The target was an LTXXQ motif family protein from Flavobacteriaceae, with the sequence: MKLQYLNFLLLGFLFLAPVDINAQDPYLQTENKTAEEIAIALTRDYQAELGMTVEQGSKFRQKVEEFQIRRQKIDKMDLPMPEKMVLMKKLSRQETAEIANILTNPQLRAYKRLKRSMQPEQVTIN

Its binding site comprised a strand near the C-terminus and the neighbouring helices and loops. The starting design was a 90-residue minibinder: MKKKLKLTKEAVEELIKIFKRILKKYGLNDARYRKYSDKDKDIFVSLSYEESEDKLVLQYSSDDEDAWDLFYEIYKEFEEYLEKLEEKQQ

This is the structural model for those sequences.
């Protein structure tokens, strides 16, 4: 029962906006992790929205990990940034095509809607 | 391959200024360089710096073809600035 709802007072008190940790921008945090760690985190976040079965989630995680490894390789190539951007876009389309074999049609529509915010393309400037 | 440019903090700060100026030119009101979103234009773009790896990372997403003008302008301005830095470091 309780959770001690009292403690938060009704007015809510206003959320503090989460600090939003701008210093710990989530996109930078995922860049520092292995492809496996990134895939696990993405799968958890997508699972909250898609309702995948255990078997779907396992296949999803493996596929996302595979593509994360490929993204990391493209980012390290000595290529001009526009070429990397084109390759990242193609890779993301290919990832969606392969994820489509794992998800139902309703799940796939949700995945596509979420992907822009959950997996934006990225390149390292250097 | 040619040498890679090392990014000093001053260079990173200048790249962030360039990024913010371009976003303002495109009418993106939120100038926070880490995360920008314009719901009317369906554009996401973010620039983040990770000091421990000395990495500056550009993230972007849009289904709108007009957004490519923004992404291309960011690239051109960044490359122009980086080329000037390379000339000074020769």
């Amino acid at each position: 029962m309780k959770l001690q709802y009292l403690n938060f007072l009704l007015l809510g008190f206003l959320f503090l906006a989460p600090v939003d940790i701008n210093a710990q921008d989530p996109y930078l945090q995922t860049e520092n992790k292995t492809a496996e760690e990134i895939a696990i985190a993405l799968t958890r976040d997508y699972q909250a929205e898609l309702g995948m079965t255990v078997e779907q989630g396992s296949k999803f995680r493996q596929k996302v990990e595979e593509f994360q490894i490929r993204r990391q390789k493209i980012d390290k190539m000595d290529l001009p940034m526009p070429e990397k951007m084109v390759l990242m876009k193609k890779l993301s389309r290919q990832e969606t095509a392969e994820i489509a074999n794992i998800l139902t049609n309703p799940q796939l529509r949700a995945y596509k809607r979420l992907k822009r915010s959950m997996q934006p393309e990225q390149v390292t400037i250097n | 391959m040619k040498k890679k440019l090392k990014l000093t903090k001053e260079a990173v700060e200048e790249l962030i200024k360039i990024f913010k100026r371009i976003l303002k030119k495109y009418g993106l009101n939120d100038a926070r360089y880490r995360k920008y979103s314009d719901k009317d234009k369906d554009i996401f773009v973010s620039l983040s710096y990770e000091e421990s790896e000395d990495k500056l990372v550009l993230q972007y997403s849009s289904d709108d073809e007009d957004a490519w003008d923004l992404f291309y302008e960011i690239y051109k301005e960044f490359e122009e600035y980086l080329e000037k830095l390379e000339e000074k470091q020769q």

The binder's second strand paired with the target through backbone hydrogen bonds to Glu121, Val123 and Ile125, while its second helix lay against target Met81, Pro82, Met85 and Lys89. All structures and effects on binding described here were computed rather than measured. Each variant was built on the working design, the best obtained up to that point, and every edit was to the binder.

## Variant 1: V57T

Val57, in the binder's second strand, rested against target Glu31 and Gln122. Predicted affinity rose with threonine, and the variant became the working design. Thr57 kept the Gln122 contact, and the binder shifted so that its Leu5, Leu7 and Asp54 reached target Asn126, although a salt bridge to target Glu31 was lost. Threonine retains valine's strand-favouring branch, and its hydroxyl probably suited these polar neighbours better.

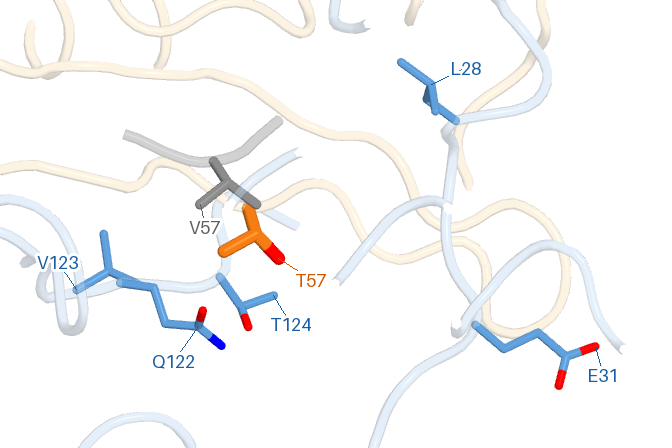
V57T near target Glu31, Gln122 and Thr124, with the old side chain gray, the new one orange and target residues blue. Only one of the repeated predictions is pictured each time, with dashes for its possible hydrogen bonds; the text counts only contacts that most of the models share.

## Variant 2: S48T

Ser48, in the first strand, had no persistent target contact in the working design. Threonine left predicted affinity essentially unchanged and was not adopted. It only grazed target Ala23, so the added methyl group apparently found little to bury.

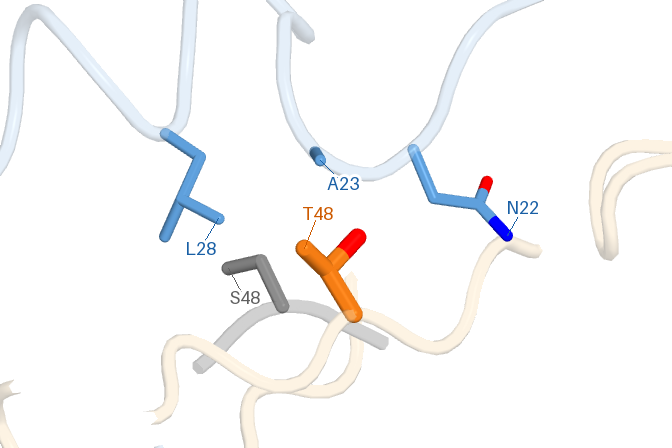
S48T beside target Asn22, Ala23 and Leu28.

## Variant 3: F44Y+Y75F

Loop residue Phe44 lay against target Pro120, and Tyr75, in the second helix, against target Met81 and Pro82. The modelled interface improved, and both edits were carried forward. Tyr44 kept the same partner, whereas Phe75 added target Met85, Val123 and Ile125. Losing the hydroxyl plausibly let the ring settle into the nonpolar patch between the target's helix and strand, though neither edit was tested alone.

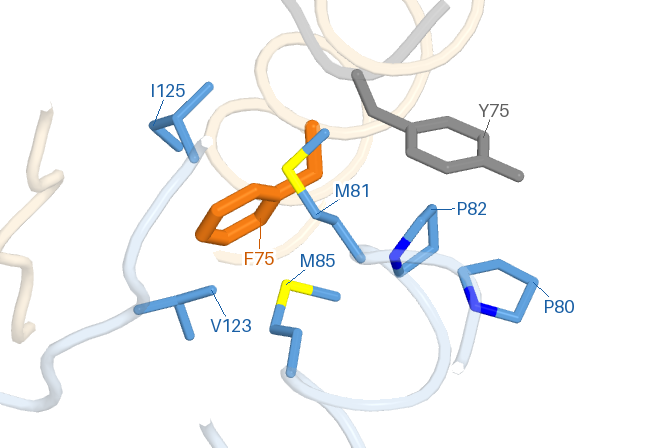
Y75F among target Met81, Pro82, Met85, Val123 and Ile125.

## Variant 4: R32K+S61G+E86Q

Ser61, just beyond the second strand, touched target Arg116 and Pro120 and hydrogen-bonded to the Arg116 backbone; binder Arg32 and Glu86 had no stable partners on the target. Predicted affinity fell, and the edits were discarded. Gly61 merely brushed Arg116. The missing hydrogen bond and a more flexible loop were a likely, but not isolated, cause.

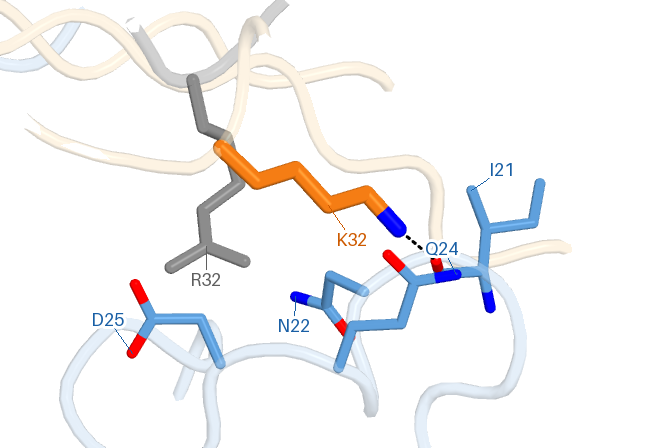
R32K with target Ile21, Asn22, Gln24 and Asp25.

## Variant 5: L5V+F71I

Leu5, in the N-terminal loop, bonded through its backbone to target Asn126, while Phe71 in the second helix skimmed target Met85. The pair was expected to reduce affinity and was set aside. Val5 kept its bond and Ile71 packed against Met85, but binder Phe75 lost target Ile125 and binder Leu56 lost its bond to Asn126. The cost may therefore have come from repositioning of the binder.

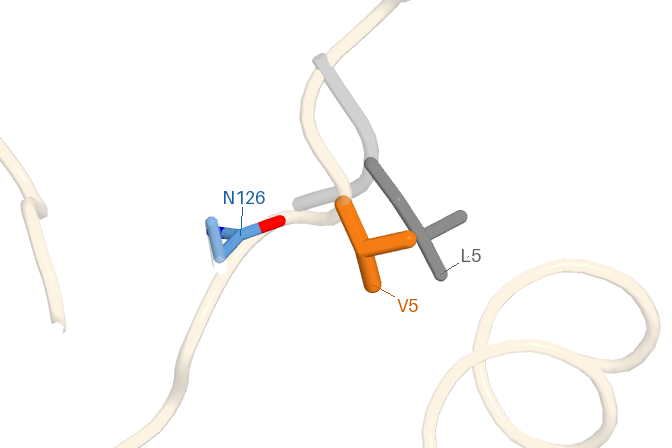
L5V next to target Asn126.

## Variant 6: K2R+Q59L

Near the binder's N-terminus, Lys2 formed a salt bridge with target Asp78; in the second strand, Gln59 hydrogen-bonded to target Gln122. Predicted affinity held about level, and the working design stood. Both interactions gave way to glancing contacts, suggesting that neither was essential.

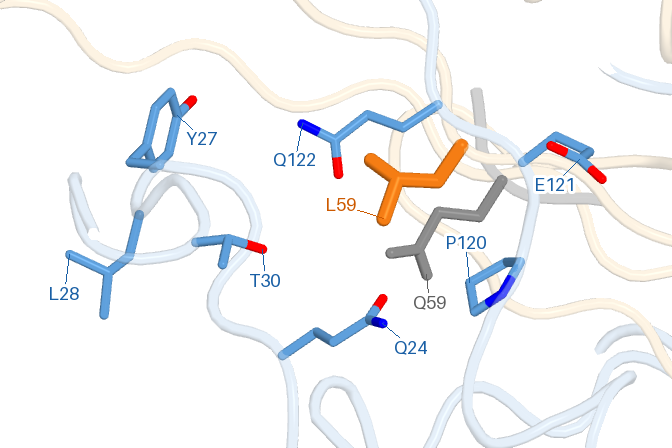
Q59L amid target Tyr27, Pro120, Glu121 and Gln122.

## Variant 7: S62A

Ser62, in the loop after the second strand, scarcely reached target Arg116. Alanine made no appreciable difference to predicted affinity and was not kept. Its contact was equally faint. Elsewhere, a new salt bridge to target Arg93 may have offset the loss of one to Arg116.

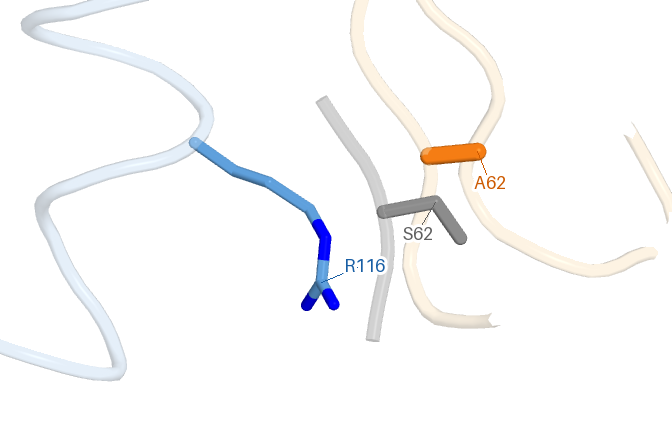
S62A beside target Arg116.

## Variant 8: R32S+E79N

Glu79, in the second helix, touched target Pro80 and Met81 and hydrogen-bonded to the Met81 backbone; loop residue Arg32 made no lasting contact. The modelled interface deteriorated, so the pair was dropped. Asn79 preserved those interactions and added target Pro82, leaving the result unexplained locally. The shifted binder did, however, lose contacts with target Asp78 and Asn126.

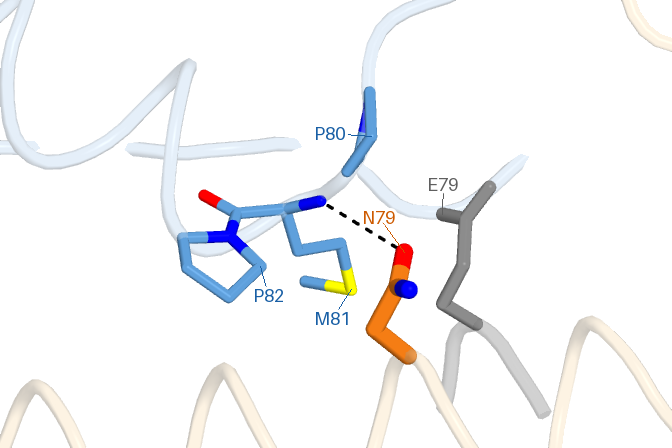
E79N with target Pro80, Met81 and Pro82.

## Variant 9: K2R+D69N+F71I

Binder Lys2 was paired with target Asp78. In the second helix, Asp69 had no regular partner and Phe71 lightly touched target Met85. Together the edits were expected to enhance affinity, and all three entered the working design. Ile71 packed against Met85 and binder Trp68 gained target Val86, while Arg2 only grazed Asp78 and Asn69 stayed unengaged. A closer fit between the helices was a possible reason, but F71I had also appeared in variant 5, where predicted affinity fell, and no single edit could be credited.

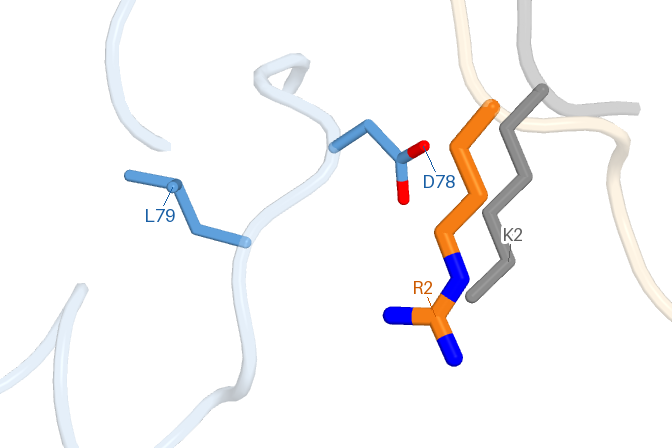
K2R near target Asp78 and Leu79.

## Variant 10: I43G+W68F+K88E

Trp68, in the second helix, covered target Met85, Val86 and Lys89, whereas binder Ile43 and Lys88 made no consistent contact. Predicted affinity declined, and the variant was rejected. Phe68 retained all three partners, although hydrogen bonds to target Glu31 and Asn126 disappeared and binder Ser62 formed new ones. The contacts gave no clear explanation; Gly43 may have loosened its loop.

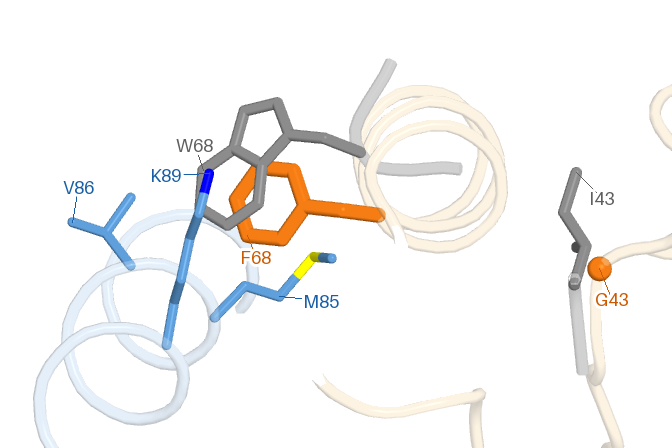
W68F and I43G with target Met85, Val86 and Lys89.

## Variant 11: E50L

Glu50, in the first strand, hydrogen-bonded to target Asn32. With leucine the modelled interface was neither better nor worse, and glutamate was retained. Leu50 could not form that bond and hardly met Asn32, implying that this polar contact contributed little.

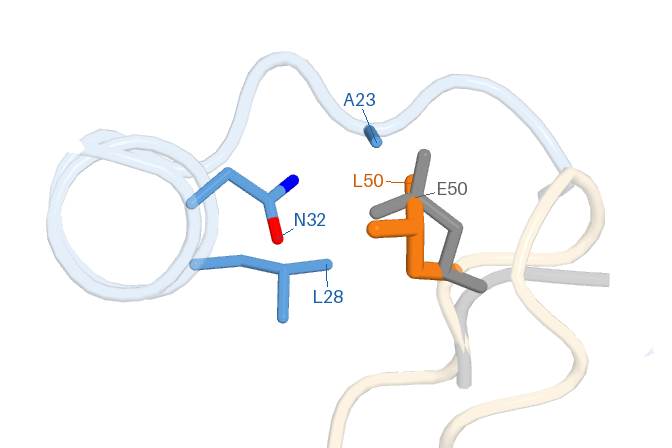
E50L near target Ala23, Leu28 and Asn32, with the old binder superposed on the new pose.

## Variant 12: E50K+Q59Y+F75R

Binder Glu50 and Gln59 bonded to target Asn32 and Gln122, respectively, and Phe75 occupied the nonpolar patch. Predicted affinity fell sharply, and none of the edits was kept. Lys50 still bonded to Asn32 and Tyr59 lay against target Tyr27 and Gln122, but Arg75 lost target Val123 and Ile125, and several bonds to target Asn126 broke. Placing a charge among hydrophobic side chains was probably the main penalty.

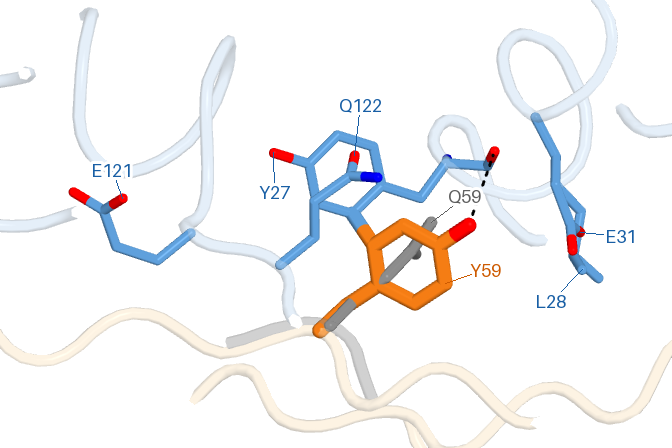
Q59Y among target Tyr27, Glu31 and Gln122.

## Variant 13: L56M+Q59L+F75V

In the second strand, Leu56 engaged target Ile125 and Asn126, and Gln59 bonded to target Gln122; binder Phe75 bridged the target's helix and strand. The modelled interface deteriorated markedly, leaving the working design in place. Met56 kept leucine's contacts and Leu59 touched Gln122 without bonding, but Val75 reached only target Pro82 and Met85. Since Q59L had been tolerated in variant 6, the likeliest cause was that valine was too short to fill the patch, though Met56 may have contributed.

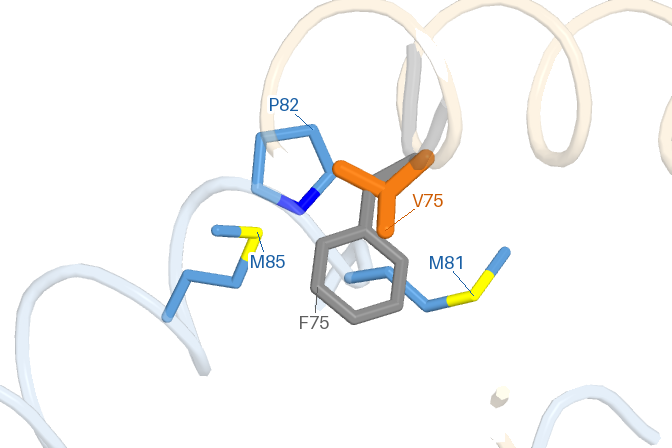
F75V against target Met81, Pro82 and Met85, with the old binder superposed on the new pose.

## Variant 14: L58I+Q59I+F75Y

Leu58, in the second strand, paired through its backbone with target Val123, Gln59 bonded to target Gln122, and Phe75 spanned the nonpolar patch. This combination was expected to reduce affinity and was not pursued. Ile58 added packing against target Met81 and Ile125, and Ile59 touched target Pro120 and Gln122, but Tyr75 retained only target Met81 and Pro82. This repeated tyrosine's limited reach in the starting design, consistent with a hydroxyl being poorly accommodated there.

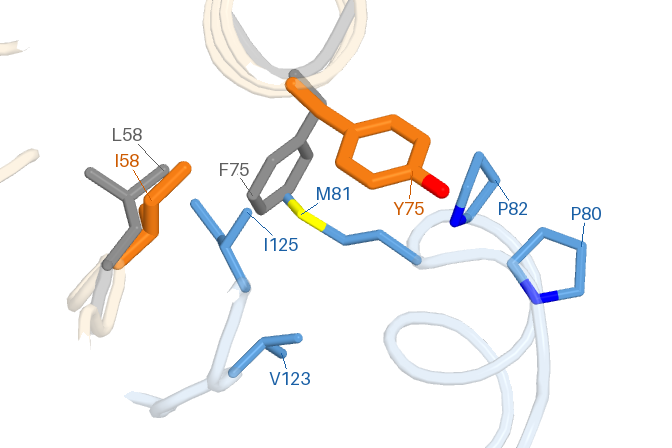
F75Y and L58I with target Met81, Pro82, Val123 and Ile125, the old binder overlaid on the new pose.

## Variant 15: L56V

Binder Leu56 packed against target Ile125 and made backbone hydrogen bonds to it and to Asn126. Valine lowered predicted affinity, so leucine stayed. Val56 still engaged Ile125, but Asn126 lost its contacts with this position and with binder Lys4, Leu5 and Leu7. The longer leucine probably helped seat this end of the interface, and new salt bridges elsewhere apparently did not compensate.

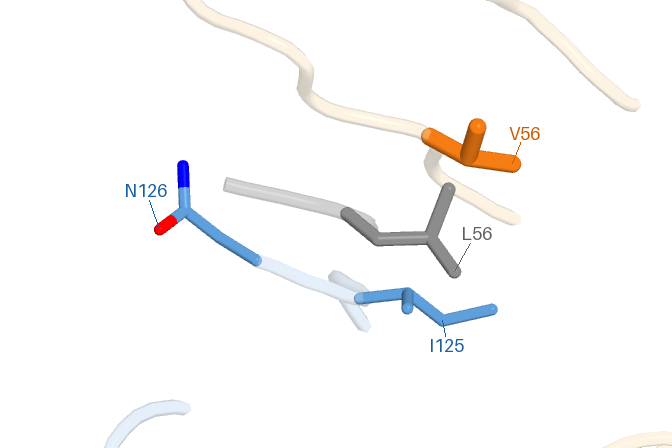
L56V beside target Ile125 and Asn126.

## Variant 16: Y33F+E50R+L58K

Loop residue Tyr33 had no settled target contact, Glu50 bonded to target Asn32, and Leu58 paired with target Val123. Predicted affinity dropped steeply, and the variant was abandoned. The binder could not be placed reliably, so its new contacts were unknown. Because position 50 had tolerated leucine, one tentative explanation was that Lys58 brought a charge to the hydrophobic side of the paired strands.

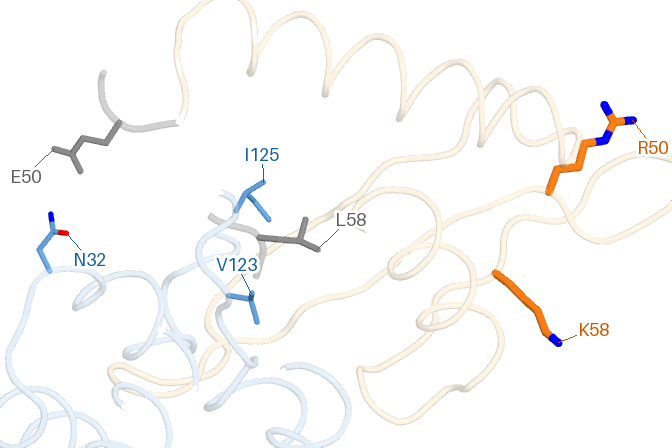
L58K and E50R near target Asn32, Val123 and Ile125, with the variant overlaid on the earlier design's pose.

## Variant 17: W68F+F78A

Within the second helix, Trp68 contacted target Met85, Val86 and Lys89, and Phe78 contacted target Ile125. The modelled interface worsened, and the working design was unchanged. Phe68 now met target Pro82 and Met85, while Ala78 still touched Ile125. Removing the ring at position 78 may have left that region underpacked, although the two edits were not separated.

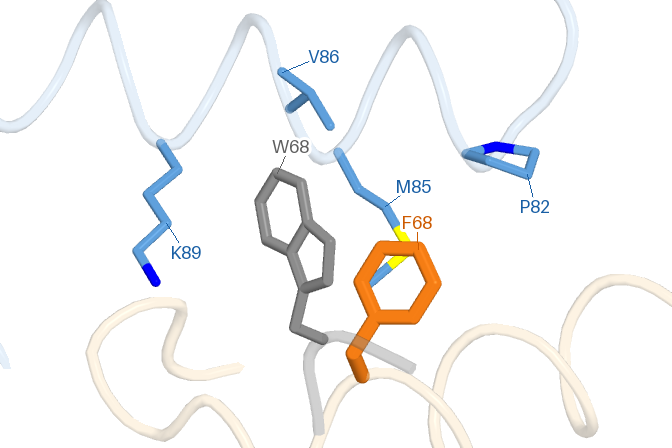
W68F with target Pro82, Met85, Val86 and Lys89.

## Variant 18: L5V+Q59L+W68F

Binder Leu5 and Gln59 hydrogen-bonded to target Asn126 and Gln122, respectively, and Trp68 lay on target Met85, Val86 and Lys89. Predicted affinity rose, and all three edits were adopted. Val5 paired backbone to backbone with Asn126, Leu59 packed against target Tyr27, Glu31, Pro120 and Gln122, and Phe68 kept Met85 and Lys89. Each edit had previously appeared in variants with no predicted gain, so the benefit probably depended on their context and the accompanying shift of the binder.

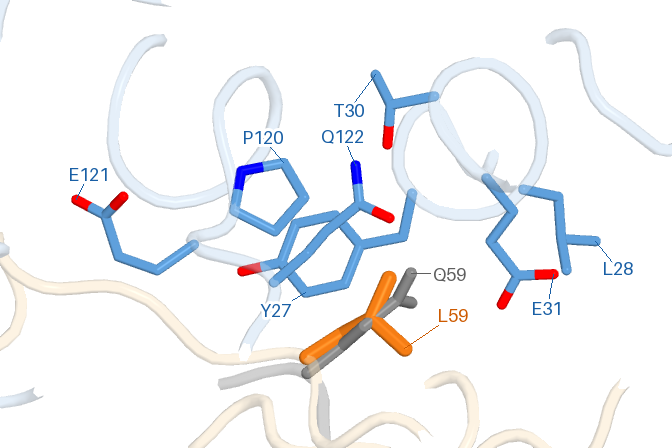
Q59L surrounded by target Tyr27, Glu31, Pro120 and Gln122.

## The resulting design

Variant 18 was the best design overall, with a predicted affinity far above that of the start and a confidently modelled interface. It carried K2R+L5V+F44Y+V57T+Q59L+W68F+D69N+F71I+Y75F, giving the sequence: MRKKVKLTKEAVEELIKIFKRILKKYGLNDARYRKYSDKDKDIYVSLSYEESEDKLTLLYSSDDEDAFNLIYEIFKEFEEYLEKLEEKQQ

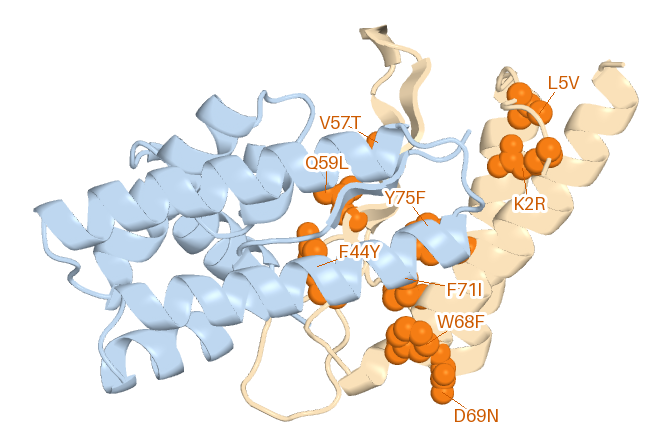
The final complex, with the target pale blue, the binder pale orange and side chains that differ from the start as orange spheres.

The predictions favoured a binder that paired its strand, at positions 56, 58 and 60, with target Ile125, Val123 and Glu121, while a helix covered the adjoining hydrophobic surface around target Met81, Pro82 and Met85. Single edits supported leucine over valine at binder position 56 and threonine over valine at 57, which faced polar residues. Combined edits pointed consistently to a nonpolar aromatic ring at 75, since every variant replacing Phe75 with arginine, valine or tyrosine lost predicted affinity.

More tentatively, the predictions favoured keeping a hydrophobic residue at binder position 58, a hydrogen-bonding serine at 61, a bulky ring at 78 and glutamate at 79. The hydrophobic Val5, Leu59, Phe68 and Ile71 were favoured only in certain combinations, whereas binder positions 48, 50 and 62 tolerated the single edits tried. The changes to avoid, judging by the largest predicted losses, were a charge at 58 or 75 and a side chain at 75 too small to span the target's helix and strand.